# Fitting a nanobody to a DUF3887 domain-containing protein

How does a binder cover a surface where nonpolar side chains lie among charges of both signs? This largely helical site, on a DUF3887 domain-containing protein from unclassified Alcaligenaceae, offers proline, alanine and isoleucine to pack against, but also glutamates and arginines that are costly to bury without partners.

Target sequence: MTSSKSPALSLYRPSHMLYRLFGCLVLLAAFATAPMAQTGGTADQPIVQDLLESIAQNDYPRFISQGTPAFAEVGEPQFTQVANTVSPRLQQGYTVQYLGNLQQQGLDISVWKVSFADQGDDLLATLNVREGRVGGFFLR

Starting nanobody: DVQLQASGGGSVQAGGSLRLSCVASQNISNFYAMGWYRQVPGSQRERVALISGKMAEYAGSVEGRFTISRDNAKNSIYLQMNNLKPEDSAVYYCRAIGKKTYWGQGTQVTVSS

The predicted pose of the binder on its target:
């Protein structure tokens, strides 16, 4: 029942390649987030919620609007497939809970639990923000 | 539909320069992103450079040597490739990302030692 492909089908955004390929682009504007010391962690919550709401509304332009150029590579067909799968659950209501941060390949990644009003399975969301833009977002 | 016409490929010696052009049949401000990819026979297409608005991103192997730019008035994007190396030899494809993804036909770049 748990095909690794089903839940991963379109819930992953963007591919692992985006992290590695554009991780080398980390020029260093990098840390304009420094003054924001209130960064990472829960400071990402508005972005996570906007991305989830974009999925809930099947709104691809909104989903990629604050992303890096590479974030758009998923394309609308793949996004729509994910949205068709998850949006009914999101539309019934959901909450997000911050779980922590990871450091991977030079990226600072916030980790979130998505809980649904239908009380079914939780999802895990991860978010990377680079230079004020979404570099990667994954649901699993 | 949308057509992308890539040009500017050719043969150069290592250390040389080339400039690729890609002209779209529609207003390029309608796309979310555009860029250049390359492919060596037997390998998958790999991203080289992308641009959205004024933000550009590059593969690590070309950063500092390649520059992507766009000209909305000419419905074009460009890739200036400097200090070319033999490993840059590939077919280069223009891509536009909108409601659908569109690819150009490709232009061959060959860099000899």
């Amino acid at each position: 029942m748990t095909s690794s492909k089903s839940p991963a089908l379109s819930l992953y955004r963007p591919s692992h390649m985006l992290y590695r390929l554009f991780g080398c682009l980390v020029l260093l504007a990098a840390f304009a987030t420094a003054p924001m010391a209130q960064t990472g962690g829960t400071a990402d919550q508005p972005i996570v919620q906007d991305l989830l709401e974009s999925i809930a509304q099947n709104d691809y332009p909104r989903f990629i609007s604050q992303g890096t150029p590479a974030f758009a590579e998923v394309g609308e067909p793949q996004f729509t497939q994910v949205a068709n799968t998850v949006s009914p659950r999101l539309q019934q209501g959901y909450t997000v809970q911050y779980l922590g941060n990871l450091q991977q390949q030079g990226l600072d990644i916030s980790v979130w639990k998505v809980s649904f009003a239908d009380q079914g399975d939780d999802l895990l969301a991860t978010l990377n923000v680079r230079e004020g833009r979404v570099g990667g977002f994954f649901l699993r | 539909d949308v057509q992308l016409q890539a040009s500017g490929g050719g043969s150069v010696q290592a250390g040389g320069s080339l400039r690729l052009s890609c002209v779209a049949s529609q207003n390029i401000s309608n796309f979310y992103a555009m860029g250049w990819y390359r492919q060596v026979p037997g390998s998958q297409r790999e991203r080289v450079a992308l641009i959205s608005g004024k933000m550009a991103e590059y593969a690590g192997s070309v950063e500092g040597r390649f520059t992507i730019s766009r000209d909305n008035a000419k419905n074009s994007i460009y890739l200036q490739m400097n200090n070319l190396k033999p490993e840059d030899s590939a077919v280069y494809y223009c891509r536009a990302i909108g409601k659908k993804t569109y690819w150009g036909q490709g232009t061959q770049v060959t860099v000899s030692s």

All structures and outcomes here are computed, so they are plausible but untested by experiment. Numbering runs sequentially along each chain, without an antibody scheme. Each step mutates the working design, the best nanobody so far, and is compared with it.

## Step 1: Y32F+I51W

What happens when CDR1 loses a hydroxyl and CDR2 gains a bulky ring? The variant ranks far lower, with no reliable binding pose. Tyr32 packs against the target's Tyr60, Pro61 and Ile64, while Ile51 only grazes its Pro69. Phenylalanine keeps the ring, so crowding by tryptophan is plausible, but neither mutation is isolated.

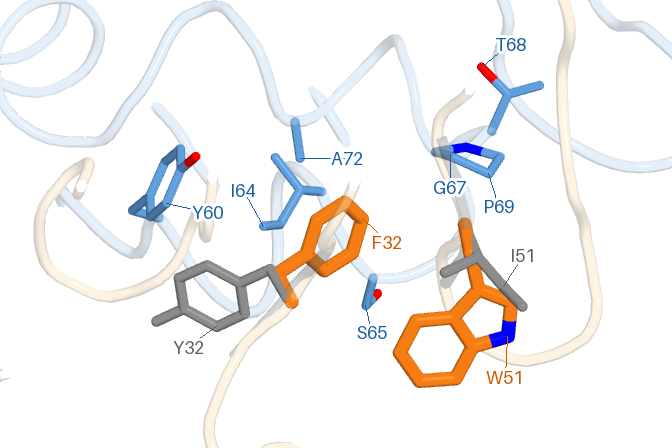
Y32F+I51W near the target's Tyr60, Ile64 and Pro69, with old side chains gray, new ones orange and target residues blue. These views use one predicted model apiece and draw its polar contacts as dashes; a bond that most other predictions lack is treated as absent in the text.

## Step 2: L50E+R95S

Can glutamate replace a CDR2 leucine while serine replaces a CDR3 arginine? The pair falls far behind in the prediction and has no dependable placement. Leu50 covers the target's Pro69, Ala70 and Glu73, and Arg95 forms a salt bridge with that glutamate. Removing a positive partner while adding a negative neighbor probably leaves Glu73 poorly compensated.

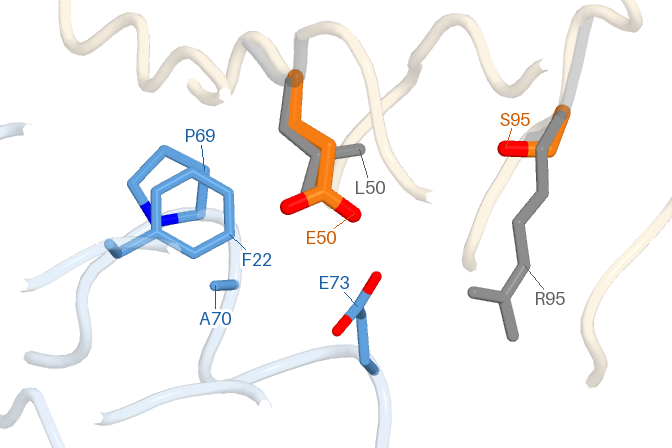
L50E+R95S beside the target's Pro69, Ala70 and Glu73.

## Step 3: E57N+Y58L

How does CDR2 fare with a neutral amide and a neighboring leucine? It ranks far lower, and the model cannot settle on a complex. Glu57 packs on the target's Pro69, hydrogen-bonds to its Ala70 backbone and pairs with its Arg130. Asparagine cannot make that salt bridge, a likelier cause than losing Tyr58, which has no steady contact.

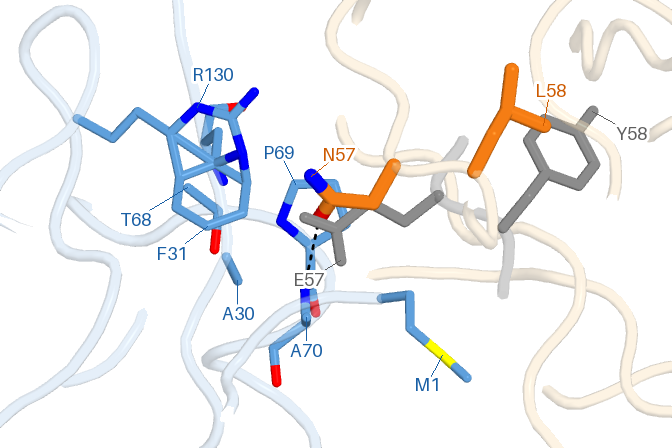
E57N+Y58L with the target's Pro69, Ala70 and Arg130.

## Step 4: I97P

Does proline suit CDR3? A much weaker binder is expected, with no clear docking position. Ile97 rests on the target's Ala72 and Glu73, and proline may both shrink that contact and distort the loop.

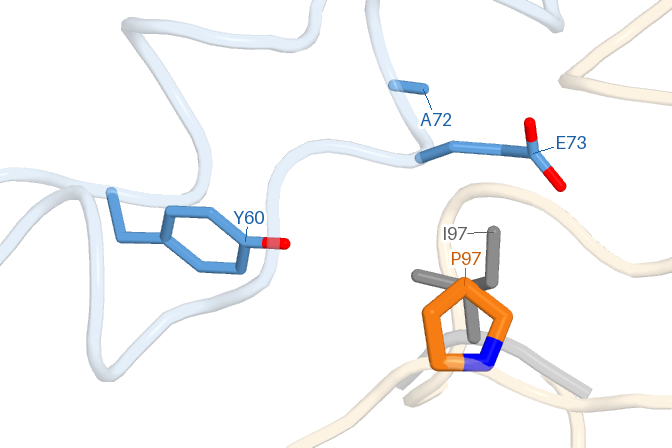
I97P by the target's Ala72 and Glu73.

## Step 5: E57S+Y58F

What about serine and phenylalanine in CDR2? The variant ranks lower, again without a trustworthy pose. Phenylalanine preserves the ring of Tyr58, but serine lacks the charge and reach that Glu57 brings to the target's Arg130, probably the greater loss.

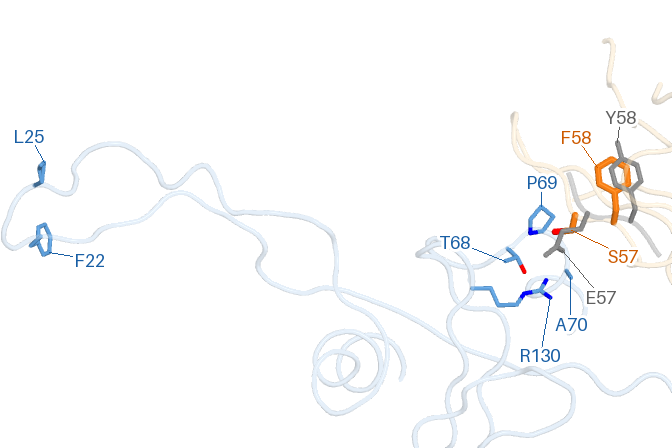
E57S+Y58F with the target's Pro69, Ala70 and Arg130.

## Step 6: S52D

What does an extra negative charge do in CDR2? It comes out ahead in the prediction. Like serine, Asp52 packs on the target's Pro69, but it adds a salt bridge to Arg133, which likely explains the gain. The pose shifts, and the binder's Lys54 also comes against Arg133. S52D enters the working design.

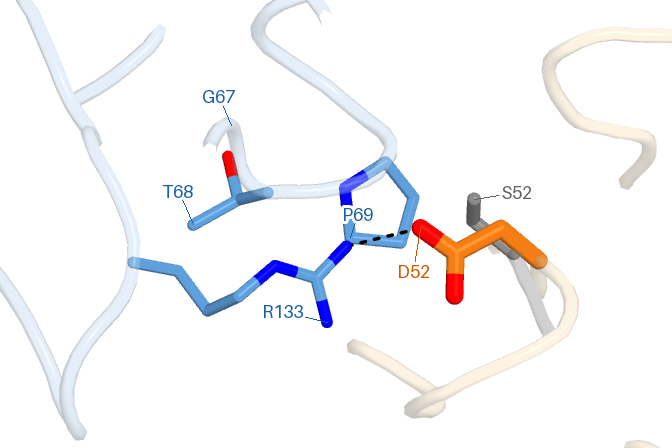
S52D near the target's Pro69 and Arg133.

## Step 7: I97Y

Can CDR3 take an aromatic ring in place of isoleucine? The variant ranks far lower and cannot be placed with confidence. Tyrosine may be too large for the space Ile97 fills against the target's Ala72 and Glu73. With proline also disfavored, the fit seems shape-specific.

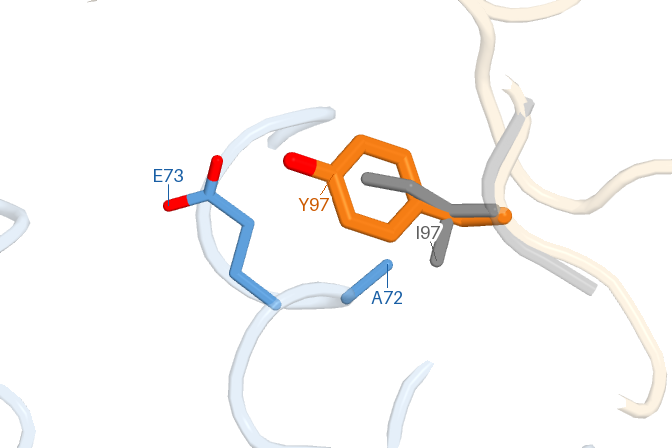
I97Y by the target's Ala72 and Glu73.

## Step 8: K54R

Does the type of positive side chain matter here in CDR2? The ranking is essentially unchanged, and lysine stays. Lys54 hydrogen-bonds to the target's Ser65 backbone and lies against Arg133, whereas arginine just brings a like charge near Arg133. The binder's Tyr32 also leaves the target's Pro61, at no evident cost.

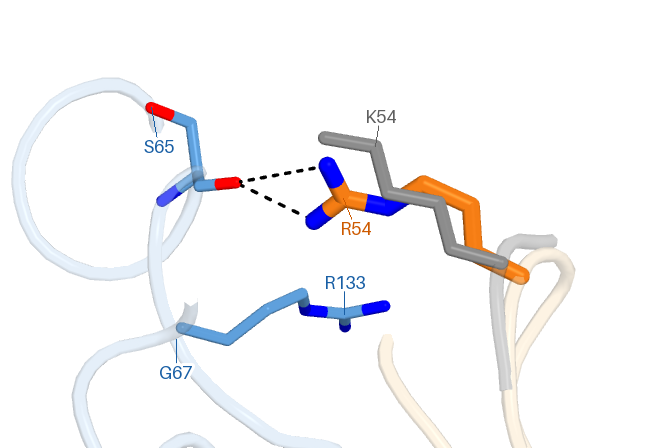
K54R near the target's Ser65 and Arg133.

## Step 9: K54E

And if that charge is reversed? The prediction comes out about level, so lysine remains. Glu54 trades the hydrogen bond to the target's Ser65 for a salt bridge with Arg133. Since either charge does about equally well, this position seems to contribute little.

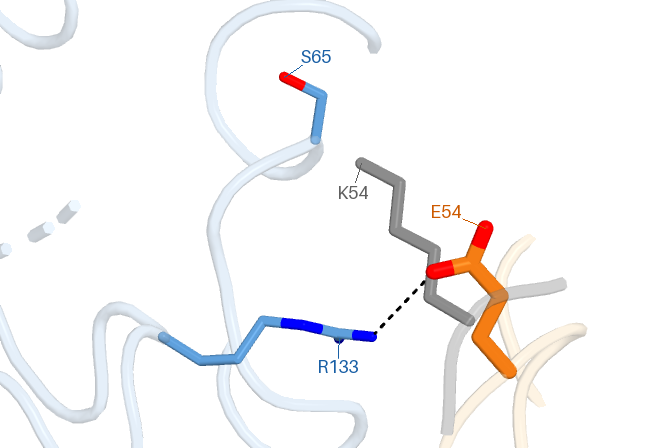
K54E near the target's Ser65 and Arg133.

## Step 10: M55E+T101D

What follows from adding acids at positions 55 and 101? The result is expected to be a stronger binder, and both mutations are kept. Met55 in CDR2 packs on the target's Thr68, Pro69 and Arg133. Glutamate gives up Thr68 but adds a salt bridge to Arg133. Position 101 in CDR3 has no steady contact either way.

Elsewhere, the binder's Tyr32 and Lys99 gain packing on the target's Glu76, and its Arg47 on Ala70, while Lys54 leaves Arg133. The new bridge is a plausible cause, though neither mutation is tested alone.

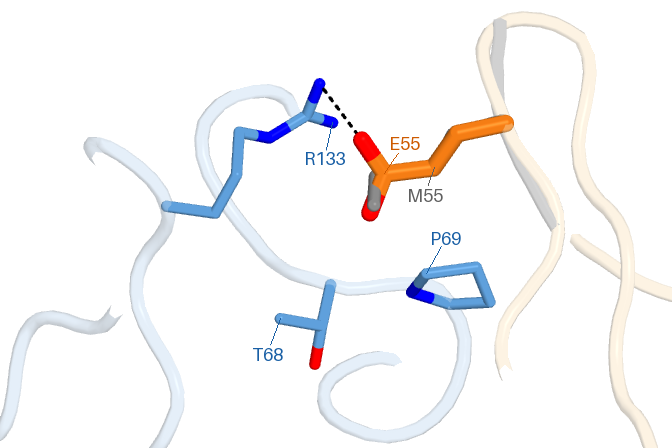
M55E with the target's Thr68, Pro69 and Arg133.

## Step 11: D52S+E57A

Can CDR2 now shed these acids? The variant drops far behind in the prediction, with no credible pose. Asp52 by now only packs on the target's Pro69, as serine once did. Alanine, however, cannot keep Glu57's hydrogen bonds to the target's Thr68 and Ala70 or its bridge to Arg130, probably the larger loss.

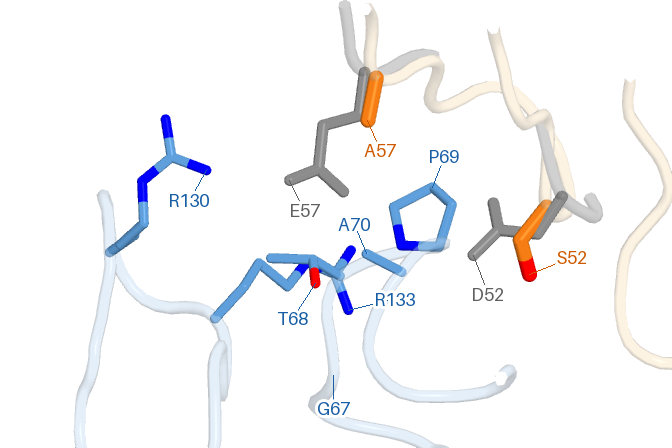
D52S+E57A with the target's Pro69, Ala70, Arg130 and Arg133.

## Step 12: E55M+E57D

What if methionine returns and the acid at 57 shortens? This ranks lower. Met55 regains the target's Thr68 but cannot bridge to Arg133. Asp57 retains Pro69, Ala70 and Arg130, losing the hydrogen bond to Thr68. The binder's Lys54 returns to Arg133, and its Lys99 stops packing on Glu76. The pose survives, unlike in variants with a neutral residue 57, which suggests that charge matters there.

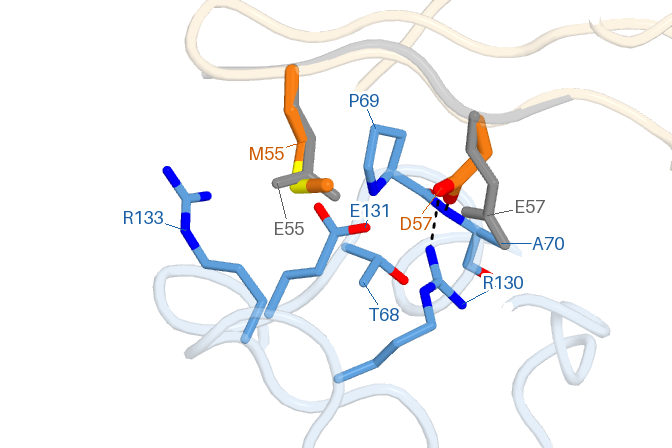
E55M+E57D with the target's Thr68, Arg130 and Arg133.

## Step 13: I51V+R95T

How do smaller branched residues fare in CDR2 and CDR3? A far weaker binder is predicted, its placement uncertain. Valine trims a side chain that hardly reaches the target's Pro69, while threonine removes Arg95's bridge to Glu73, the more likely source of the drop.

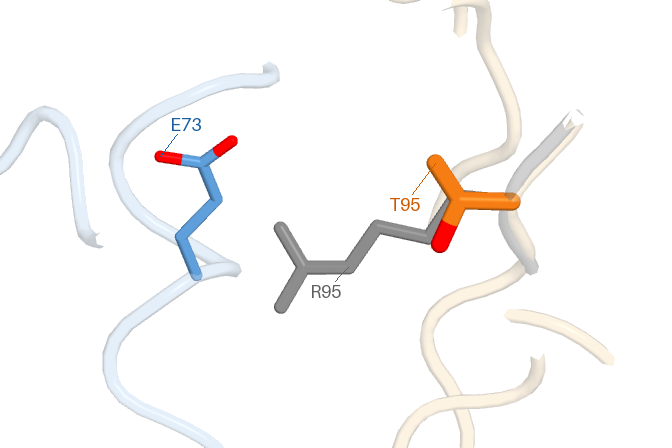
R95T opposite the target's Glu73.

## Step 14: Y32I

Can an aliphatic side chain replace the CDR1 tyrosine? It ranks far lower. Tyr32 packs on the target's Tyr60, Pro61, Ile64 and Glu76 and hydrogen-bonds to the last. Isoleucine reaches only Ile64 and Ala72, and the binder's Lys99 loses its packing and salt bridge with Glu76. Nonpolar bulk alone apparently cannot replace the ring and hydroxyl.

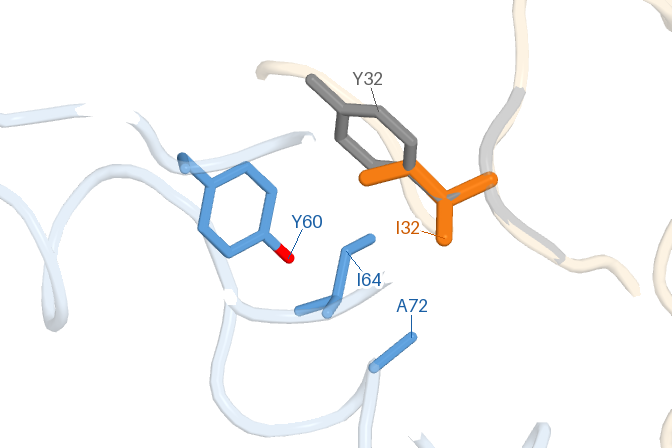
Y32I near the target's Tyr60, Ile64 and Ala72.

## Step 15: I51T+D52N

What do neutral polar residues do at these CDR2 positions? They come out ahead in the prediction, and both join the working design. Thr51 still just brushes the target's Pro69, and Asn52 packs on it as aspartate did. Tyr32 loses packing on the target's Glu76 but keeps its hydrogen bond. These contacts do not explain the gain, though with Glu55 serving Arg133, a charge at 52 may be redundant.

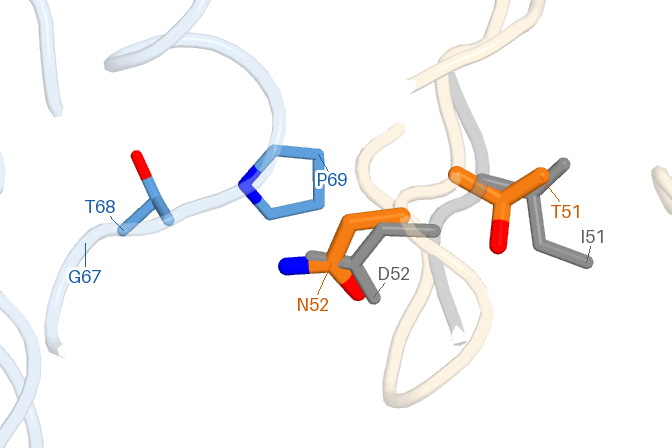
I51T+D52N beside the target's Thr68 and Pro69.

## Step 16: L50F+E55L

Does a more hydrophobic CDR2 suit the site? The variant ranks far lower. Phe50 keeps the target's Pro69 and Ala70 but loses leucine's contact with Glu73. Leu55 still packs on Pro69 and Arg133, without the salt bridge. Either loss could be responsible.

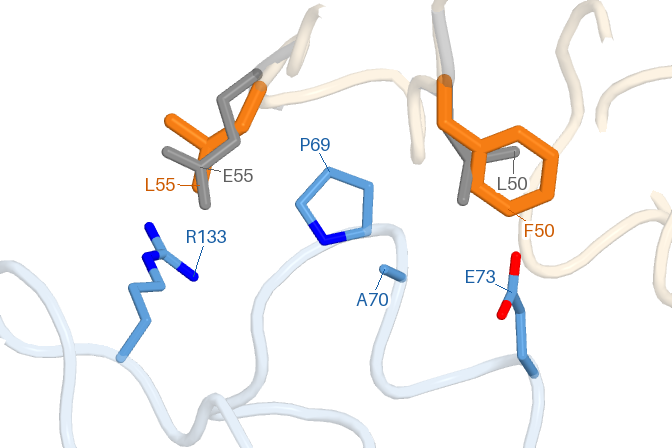
L50F+E55L with the target's Pro69, Ala70, Glu73 and Arg133.

## Step 17: Y32I+R95Q

What happens with isoleucine in CDR1 and glutamine in CDR3? Predicted binding is much weaker, and no convincing pose emerges. Isoleucine cannot make Tyr32's hydrogen bond to the target's Glu76, and glutamine cannot replace Arg95's charge at Glu73. Y32I is already costly alone, so glutamine's share is unknown.

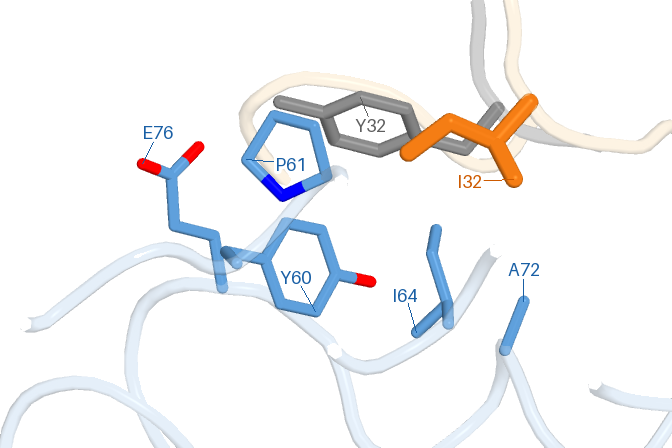
Y32I near the target's Tyr60, Ile64 and Glu76.

## The final design

The best design comes from step 15 and carries I51T+S52N+M55E+T101D relative to the start. It ranks far higher than the starting nanobody, and its interface is predicted with confidence.

Final sequence: DVQLQASGGGSVQAGGSLRLSCVASQNISNFYAMGWYRQVPGSQRERVALTNGKEAEYAGSVEGRFTISRDNAKNSIYLQMNNLKPEDSAVYYCRAIGKKDYWGQGTQVTVSS

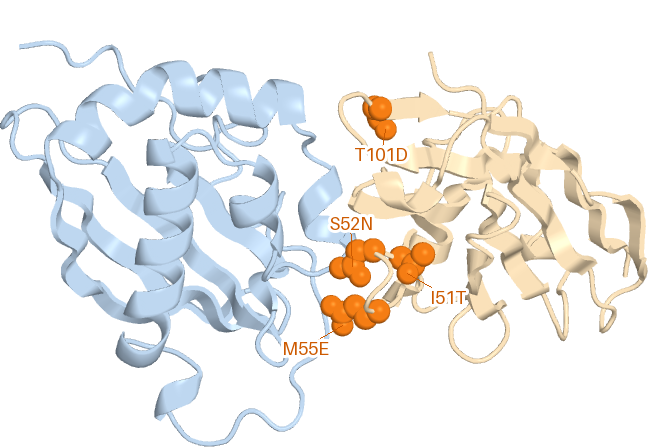
The final complex, with the target pale blue, the binder pale orange and side chains that differ from the start as orange spheres.

## What this target wants

The predictions favor matched charges around snug packing. The target's Glu73 takes salt bridges from the binder's Arg95 and framework Arg47, plus a hydrogen bond from framework Tyr37. Its Arg130 and Arg133 favor glutamates at binder positions 57 and 55, and its Glu76 pairs with Lys99.

For packing, the predictions favor the binder's Tyr32 against Tyr60 and Ile64, with its hydroxyl available to Glu76, Leu50 over Pro69, Ala70 and Glu73, and Ile97 against Ala72 and Glu73. Threonine at 51 and asparagine at 52 do well together, and position 54 tolerates either charge.

The mutations to avoid are isoleucine at 32 and proline or tyrosine at 97. Replacing Leu50 or removing the charge at 55, 57 or 95 also looks unfavorable, although that evidence comes from paired mutations.